The target is human spectrin beta chain, non-erythrocytic 5 (SPTBN5).

Target sequence: TPTMEGSLEFKQHLLPGGRQPSSSSWDSCRGNLQGSSLSLFLDERMAAEKVASIALLDLTGARCERLRGRHGRKHTFSLRLTSGAEILFAAPSEEQAESWWRALGSTAA

Starting nanobody, numbered sequentially along the chain: DVQLVESGGGLVQPGGSLRLSCAASGFIFRGYAVGWFRQAPGKEREFIGGISWQGGTTHYAVSVKGRFTISRDNSKNTLYLQMNSLRPEDTAVYYCAAKSGFSEELPSDYDYWGQGTLVTVSS

Backbone model:
């Protein structure tokens, strides 16, 4: 049973090594947090059918910060990985963003 | 079976343009990050640009930024590379490559590779 799951939008803010992409925009996914891993799926159907995740993020050593409405979205938080990559996430509501932030923060530590 | 097949390579004059295609099959294309690499004779395979699984994030090597454009058409399972303002230094075999997850820049990060298509820019 996952610690947290739900619909998210995401945007790759920094690439591994801390490098900026040439362009970046928001995409939709379904997030699933289990243990120290955050899985991203294309949509709810792909997650339910156990199709392989489109991204699997190891949260060991990661930092998670609330951004409170950045980059054209209201309910945002960031996830900085030890690789130097940084992904921004937006939740459908402030309550969900807070729940994600708390769950990710306790896992990353 | 996963396949990536490049096409569109050929001979072009300096300053010219060329469009490469990469046809994908055997996997859920819209769920993969895809990139272009090139290898000139005697050199290591070089990352030239990548695009995220839904096309929302792109990045390019400094040497091609502003001249090359990566795009994808998920309905046709095809990745494109538009090359403009070509120079003799762009002569290489061009490869497309795919991996799940986010875009990366090292050849070792990619799971699937095409056979390559030769681009020659000759004055």
């Amino acid at each position: 049973t996952p610690t947290m799951e739900g619909s998210l939008e995401f945007k790759q803010h920094l690439l591994p090594g801390g490098r900026q992409p040439s362009s970046s925009s928001w995409d939709s996914c379904r997030g699933n947090l289990q243990g120290s891993s955050l899985s991203l799926f294309l949509d709810e159907r792909m997650a339910a059918e156990k199709v392989a995740s489109i991204a699997l993020l190891d949260l060991t050593g990661a930092r998670c910060e609330r951004l409170r409405g950045r980059h054209g979205r209201k309910h945002t938080f960031s996830l900085r990985l030890t690789s130097g990559a940084e992904i921004l996430f937006a939740a459908p509501s402030e309550e969900q963003a807070e729940s994600w932030w708390r769950a990710l923060g306790s896992t990353a530590a | 079976d996963v396949q990536l097949v490049e096409s569109g390579g050929g001979l072009v004059q300096p300053g010219g343009s060329l469009r490469l295609s990469c046809a994908a099959s055997g996997f859920i294309f819209r769920g993969y990050a895809v990139g272009w690499f090139r290898q000139a004779p005697g050199k290591e395979r070089e990352f030239i640009g990548g695009i995220s699984w839904q096309g929302g994030t792109t990045h390019y090597a400094v040497s091609v930024k502003g001249r090359f454009t990566i795009s994808r058409d998920n309905s046709k399972n095809t990745l494109y590379l538009q090359m403009n303002s070509l120079r003799p230094e762009d002569t290489a075999v061009y490869y497309c490559a795919a991996k799940s997850g986010f875009s990366e820049e090292l050849p070792s990060d990619y799971d699937y590779w095409g056979q390559g298509t030769l681009v020659t820019v000759s004055s």

All structures and effects reported here come from computational prediction, not from measurement.

The first candidate puts alanine in place of Gly31, phenylalanine in place of Trp53 and histidine in place of Thr57, which together are predicted to weaken binding. In the starting nanobody, which serves as the template, Gly31 of CDR1 grazes target Leu42 and Ile54. In CDR2, Trp53 rests against target Phe10, Ile54 and Ala55, and Thr57 hydrogen-bonds to target Ser24. The candidate cannot be placed reliably on the target, so the loss cannot be traced to a particular contact.

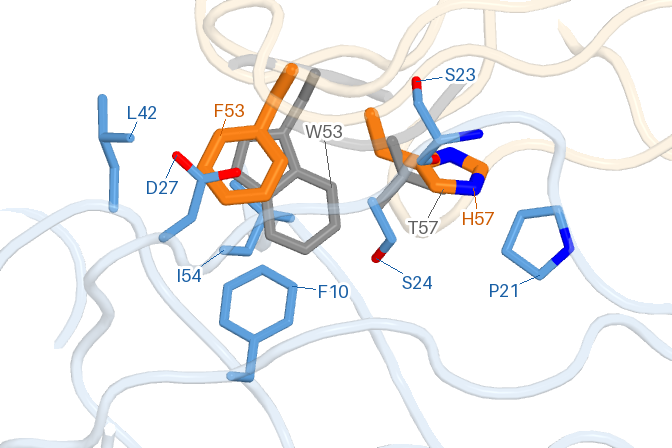
Histidine in place of Thr57 and phenylalanine in place of Trp53, with old side chains gray, new ones orange and target residues, including Phe10, Ser24 and Ile54, blue. Dashes in these pictures mark polar contacts in a single prediction; only those that persist from model to model count as bonds in the text.

A binder with phenylalanine in place of Trp53, serine in place of Thr58 and tyrosine in place of Gly101 is a weaker predicted hit than the template. The template's Thr58 forms backbone hydrogen bonds with target Ser22 and Ser23, as Gly101 of CDR3 does with target Ile54. A bulky side chain at 101 might obstruct this close approach, but no dependable complex emerges and the changes are not tested separately.

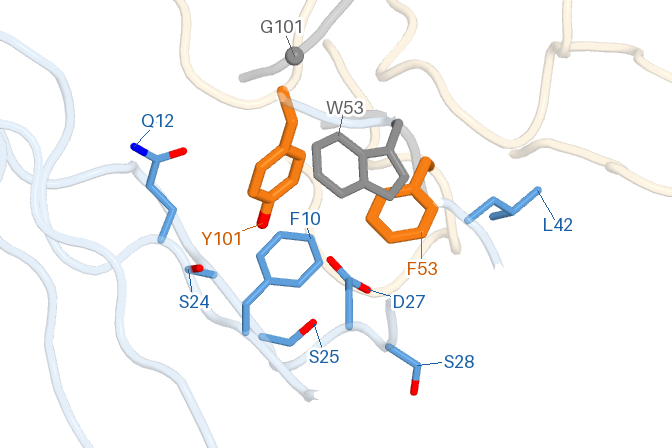
Phenylalanine in place of Trp53 and tyrosine in place of Gly101, with target Phe10, Gln12 and Leu42.

The sequence containing serine in place of Gly31, tyrosine in place of His59 and threonine in place of Ser100 is predicted to bind more tightly. Ser31 meets target Ala52 and hydrogen-bonds to its backbone. In CDR2, Tyr59 keeps the histidine's contact with target Leu15 and also reaches Pro21, while Thr100 of CDR3, like the serine, only brushes target Ser53 and Ile54. The added hydrogen bond and ring packing plausibly explain the gain, although neither is isolated. This candidate becomes the template.

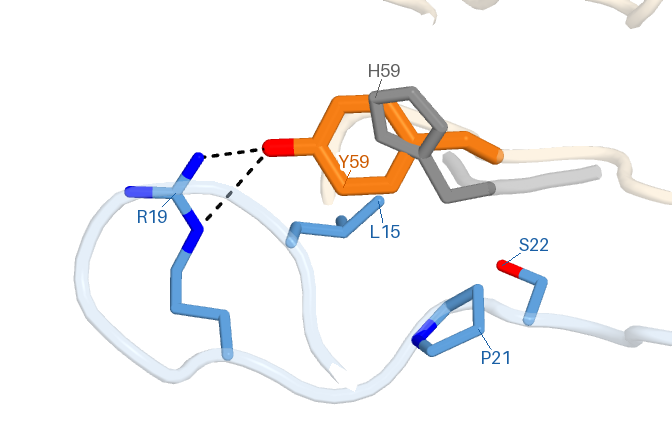
Tyrosine in place of His59, with target Leu15, Arg19, Pro21 and Ser22.

Methionine in place of Gln54, in CDR2, weakens modelled binding. Glutamine lies against target Asp27 and Leu42, whereas methionine keeps only Asp27. Elsewhere, binder Ser31 gains contact with target Leu42, and binder Thr57 loses its packing against target Ser24. A nonpolar side chain is probably a poor partner for the aspartate's charge.

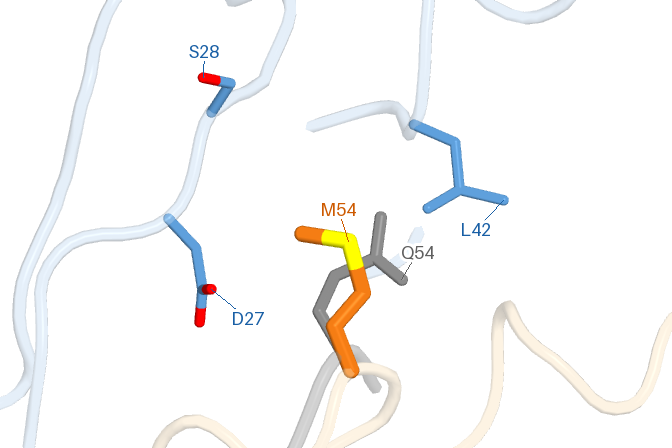
Methionine in place of Gln54, with target Asp27, Ser28 and Leu42.

A binder with glycine in place of Ser31, serine in place of Thr100 and histidine in place of Gly101 is a far weaker predicted hit than the template. It gives up the serine hydroxyl that bonds to target Ala52 and adds bulk where the binder backbone meets target Ile54. Either could matter, but the modelled complex is too uncertain to say.

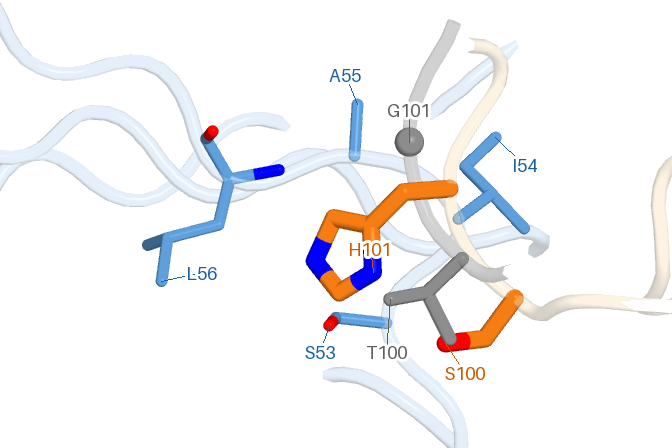
Histidine in place of Gly101 and serine in place of Thr100, with target Ser53, Ile54 and Ala55.

The sequence containing glycine in place of Ser31, serine in place of Thr100 and aspartate in place of Glu105 is expected to bind much more loosely. In the template, Glu105 of CDR3 forms a salt bridge with target Arg19. Aspartate keeps the charge but may be too short to reach. No reliable structure confirms this, and the other two changes could also contribute.

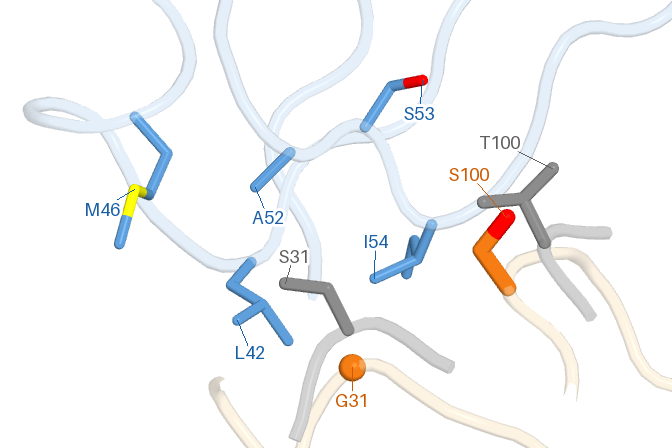
Glycine in place of Ser31 and serine in place of Thr100, with target Ala52, Ser53 and Ile54.

Tyrosine in place of Thr100 greatly weakens predicted binding. The threonine makes only glancing contact with target Ser53 and Ile54, so lost contacts do not account for the effect. A large ring may crowd the interface or distort CDR3, though the candidate has no trustworthy placement to show it.

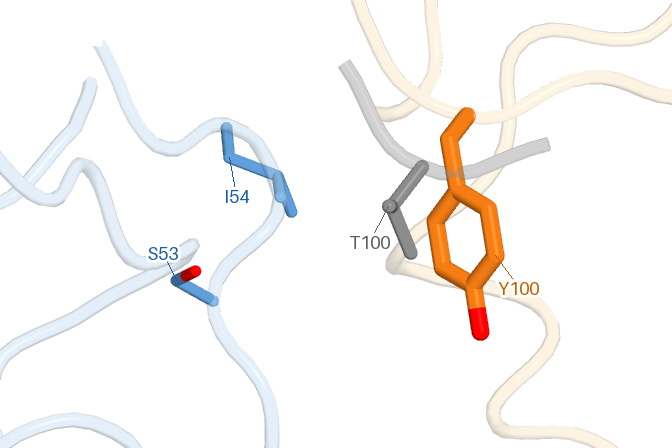
Tyrosine in place of Thr100, with target Ser53 and Ile54.

A binder with tyrosine in place of Arg30, glycine in place of Ser31 and serine in place of Thr100 is a much weaker computed hit than the template. The template's CDR1 touches target Leu42 through Arg30 and target Ala52 through Ser31, while the candidate's contacts are unresolved. Each candidate that returns to Gly31 and Ser100 suffers a large loss, so the tyrosine cannot be singled out.

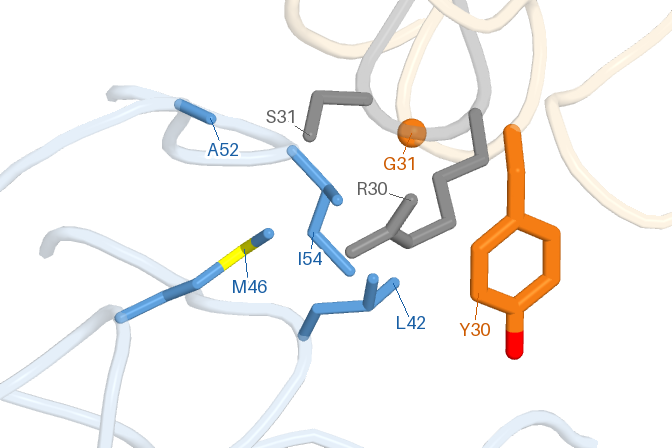
Glycine in place of Ser31 and tyrosine in place of Arg30, with target Leu42, Met46 and Ala52.

The sequence containing arginine in place of Gln54 is predicted to bind more tightly. Where glutamine simply rests against target Asp27 and Leu42, arginine forms a salt bridge with Asp27 and a hydrogen bond to the backbone of target Ser28. Together with the methionine result, this suggests that the site rewards positive charge and hydrogen-bond donors. Arg54 joins the template.

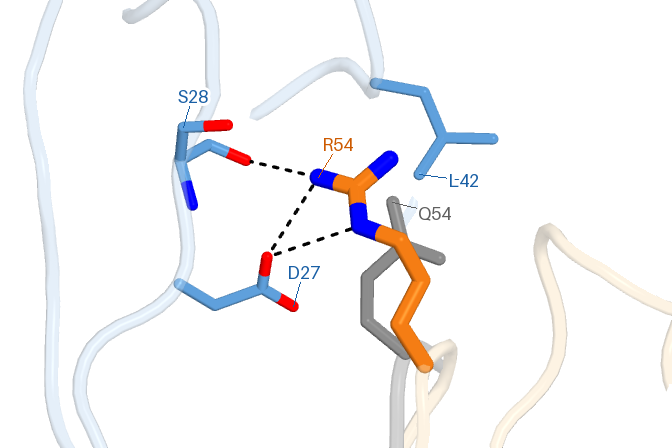
Arginine in place of Gln54, with target Asp27, Ser28 and Leu42.

Alanine in place of Glu105 sharply weakens predicted binding. The change removes the carboxylate that pairs with target Arg19, and the binder no longer settles into a credible position. Because the change is made alone, it points to this salt bridge as an important anchor.

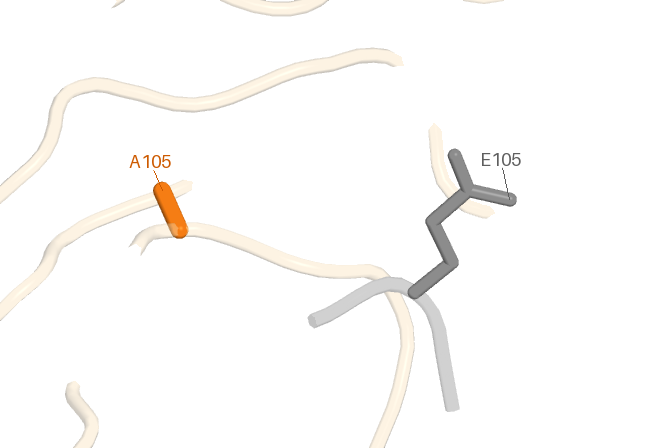
Alanine in place of Glu105, with the old binder laid onto the new pose and no target residue close enough to draw.

A binder with glutamate in place of Ser31 is a far weaker predicted hit than the template. The small serine sits against target Ala52, where a longer, charged side chain may lack both room and a partner. This remains an inference, since the new complex is poorly defined.

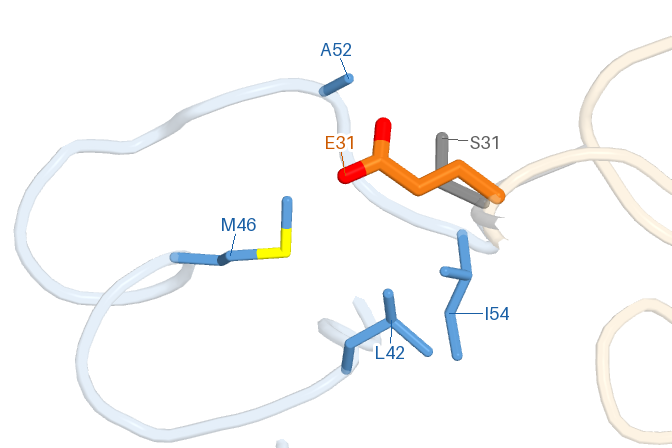
Glutamate in place of Ser31, with target Leu42, Met46, Ala52 and Ile54.

The sequence containing tyrosine in place of Phe102 is expected to bind far more loosely. This CDR3 phenylalanine occupies a largely hydrophobic pocket formed by target Phe10, Gln12, Leu40, Ala55, Leu57 and Ile87. Tyrosine adds only a hydroxyl, yet yields no convincing bound structure. The pocket probably cannot fit that group or make up for its lost hydrogen bonds to water.

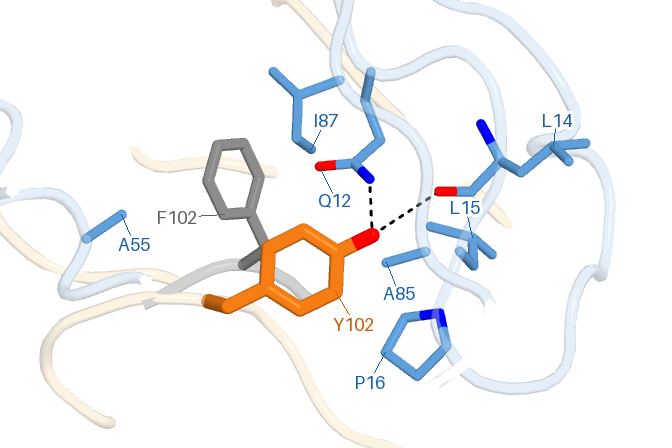
Tyrosine in place of Phe102, with target Gln12, Ala55 and Ile87.

Tryptophan in place of Glu104, in CDR3, greatly improves predicted binding. The glutamate scarcely reaches target Pro16, whereas tryptophan lies against target Leu15 and hydrogen-bonds to target Gln12. The indole seems to suit this mixed surface by offering both a broad nonpolar face and a donor. In addition, binder Thr100 now packs against target Ile54 and the backbone of binder Phe102 bonds to target Gln12, although binder Trp53 loses a hydrogen bond to the Ile54 backbone. Trp104 is carried into the template.

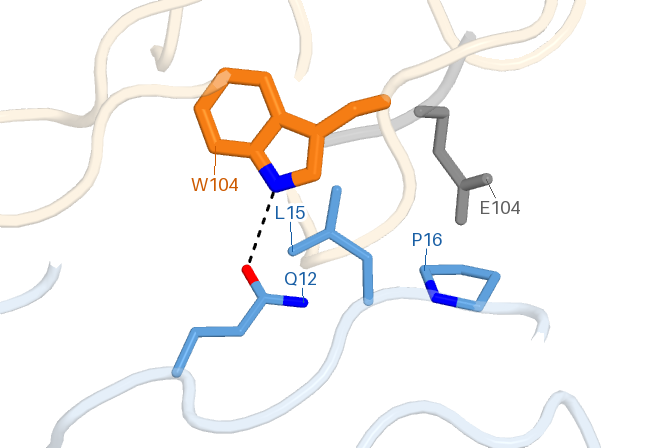
Tryptophan in place of Glu104, with target Gln12, Leu15 and Pro16.

A binder with tyrosine in place of Thr57 is a weaker predicted hit than the template. Tyrosine trades the threonine's contact with target Pro21 for Gln12 and Ser24. Binder Ile28 and Arg30 gain contact with target Ala52 and Met46, respectively, but Arg30 also nears the like-charged target Arg45. Packing is lost between binder Tyr60 and target Ser22, and between binder Trp104 and target Leu15. These scattered effects suggest that the larger ring shifts the binder's seating.

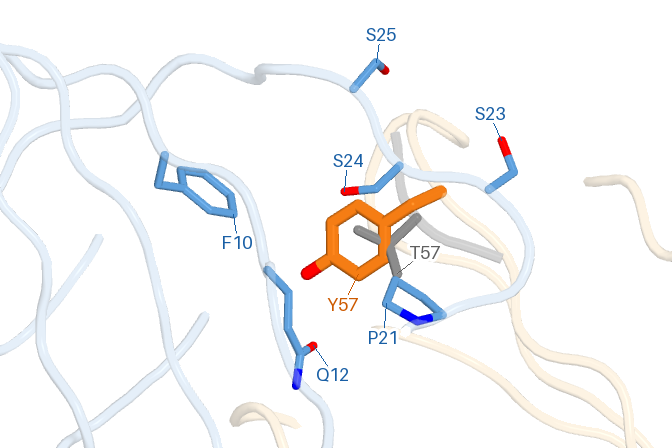
Tyrosine in place of Thr57, with target Gln12, Pro21 and Ser24.

The best design overall carries Ser31, Arg54, Tyr59, Thr100 and Trp104, and is predicted to bind far better than the starting nanobody, through a confidently modelled interface.

Final sequence: DVQLVESGGGLVQPGGSLRLSCAASGFIFRSYAVGWFRQAPGKEREFIGGISWRGGTTYYAVSVKGRFTISRDNSKNTLYLQMNSLRPEDTAVYYCAAKTGFSWELPSDYDYWGQGTLVTVSS

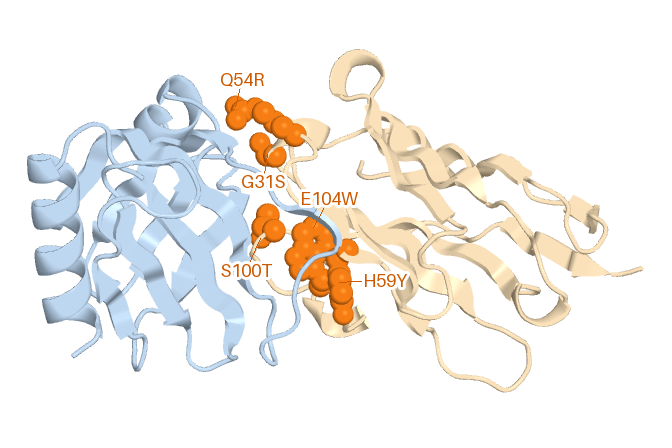
The final complex, with the target pale blue, the binder pale orange and side chains that differ from the start as orange spheres.

Against this target, the predictions favor a CDR3 with phenylalanine at 102 for the hydrophobic pocket, tryptophan at 104 for target Gln12 and Leu15, and glutamate at 105 for target Arg19. In CDR2 they favor arginine at 54, opposite target Asp27. Serine at 31, tyrosine at 59 and threonine at 100 are favored as a group. The modelled interface also rests on binder Trp53 against target Phe10, Leu42 and Ile54, and on backbone hydrogen bonds from binder Gly56, Thr58 and Tyr60 to target Ser22, Ser23 and Ser25, and from binder Gly101 to target Ile54. The predictions argue against tyrosine at binder positions 57, 100 or 102, glutamate at 31, methionine at 54 and loss of the acid at 105. Bulky residues at 101 also look unfavorable, although they are tested only alongside other changes.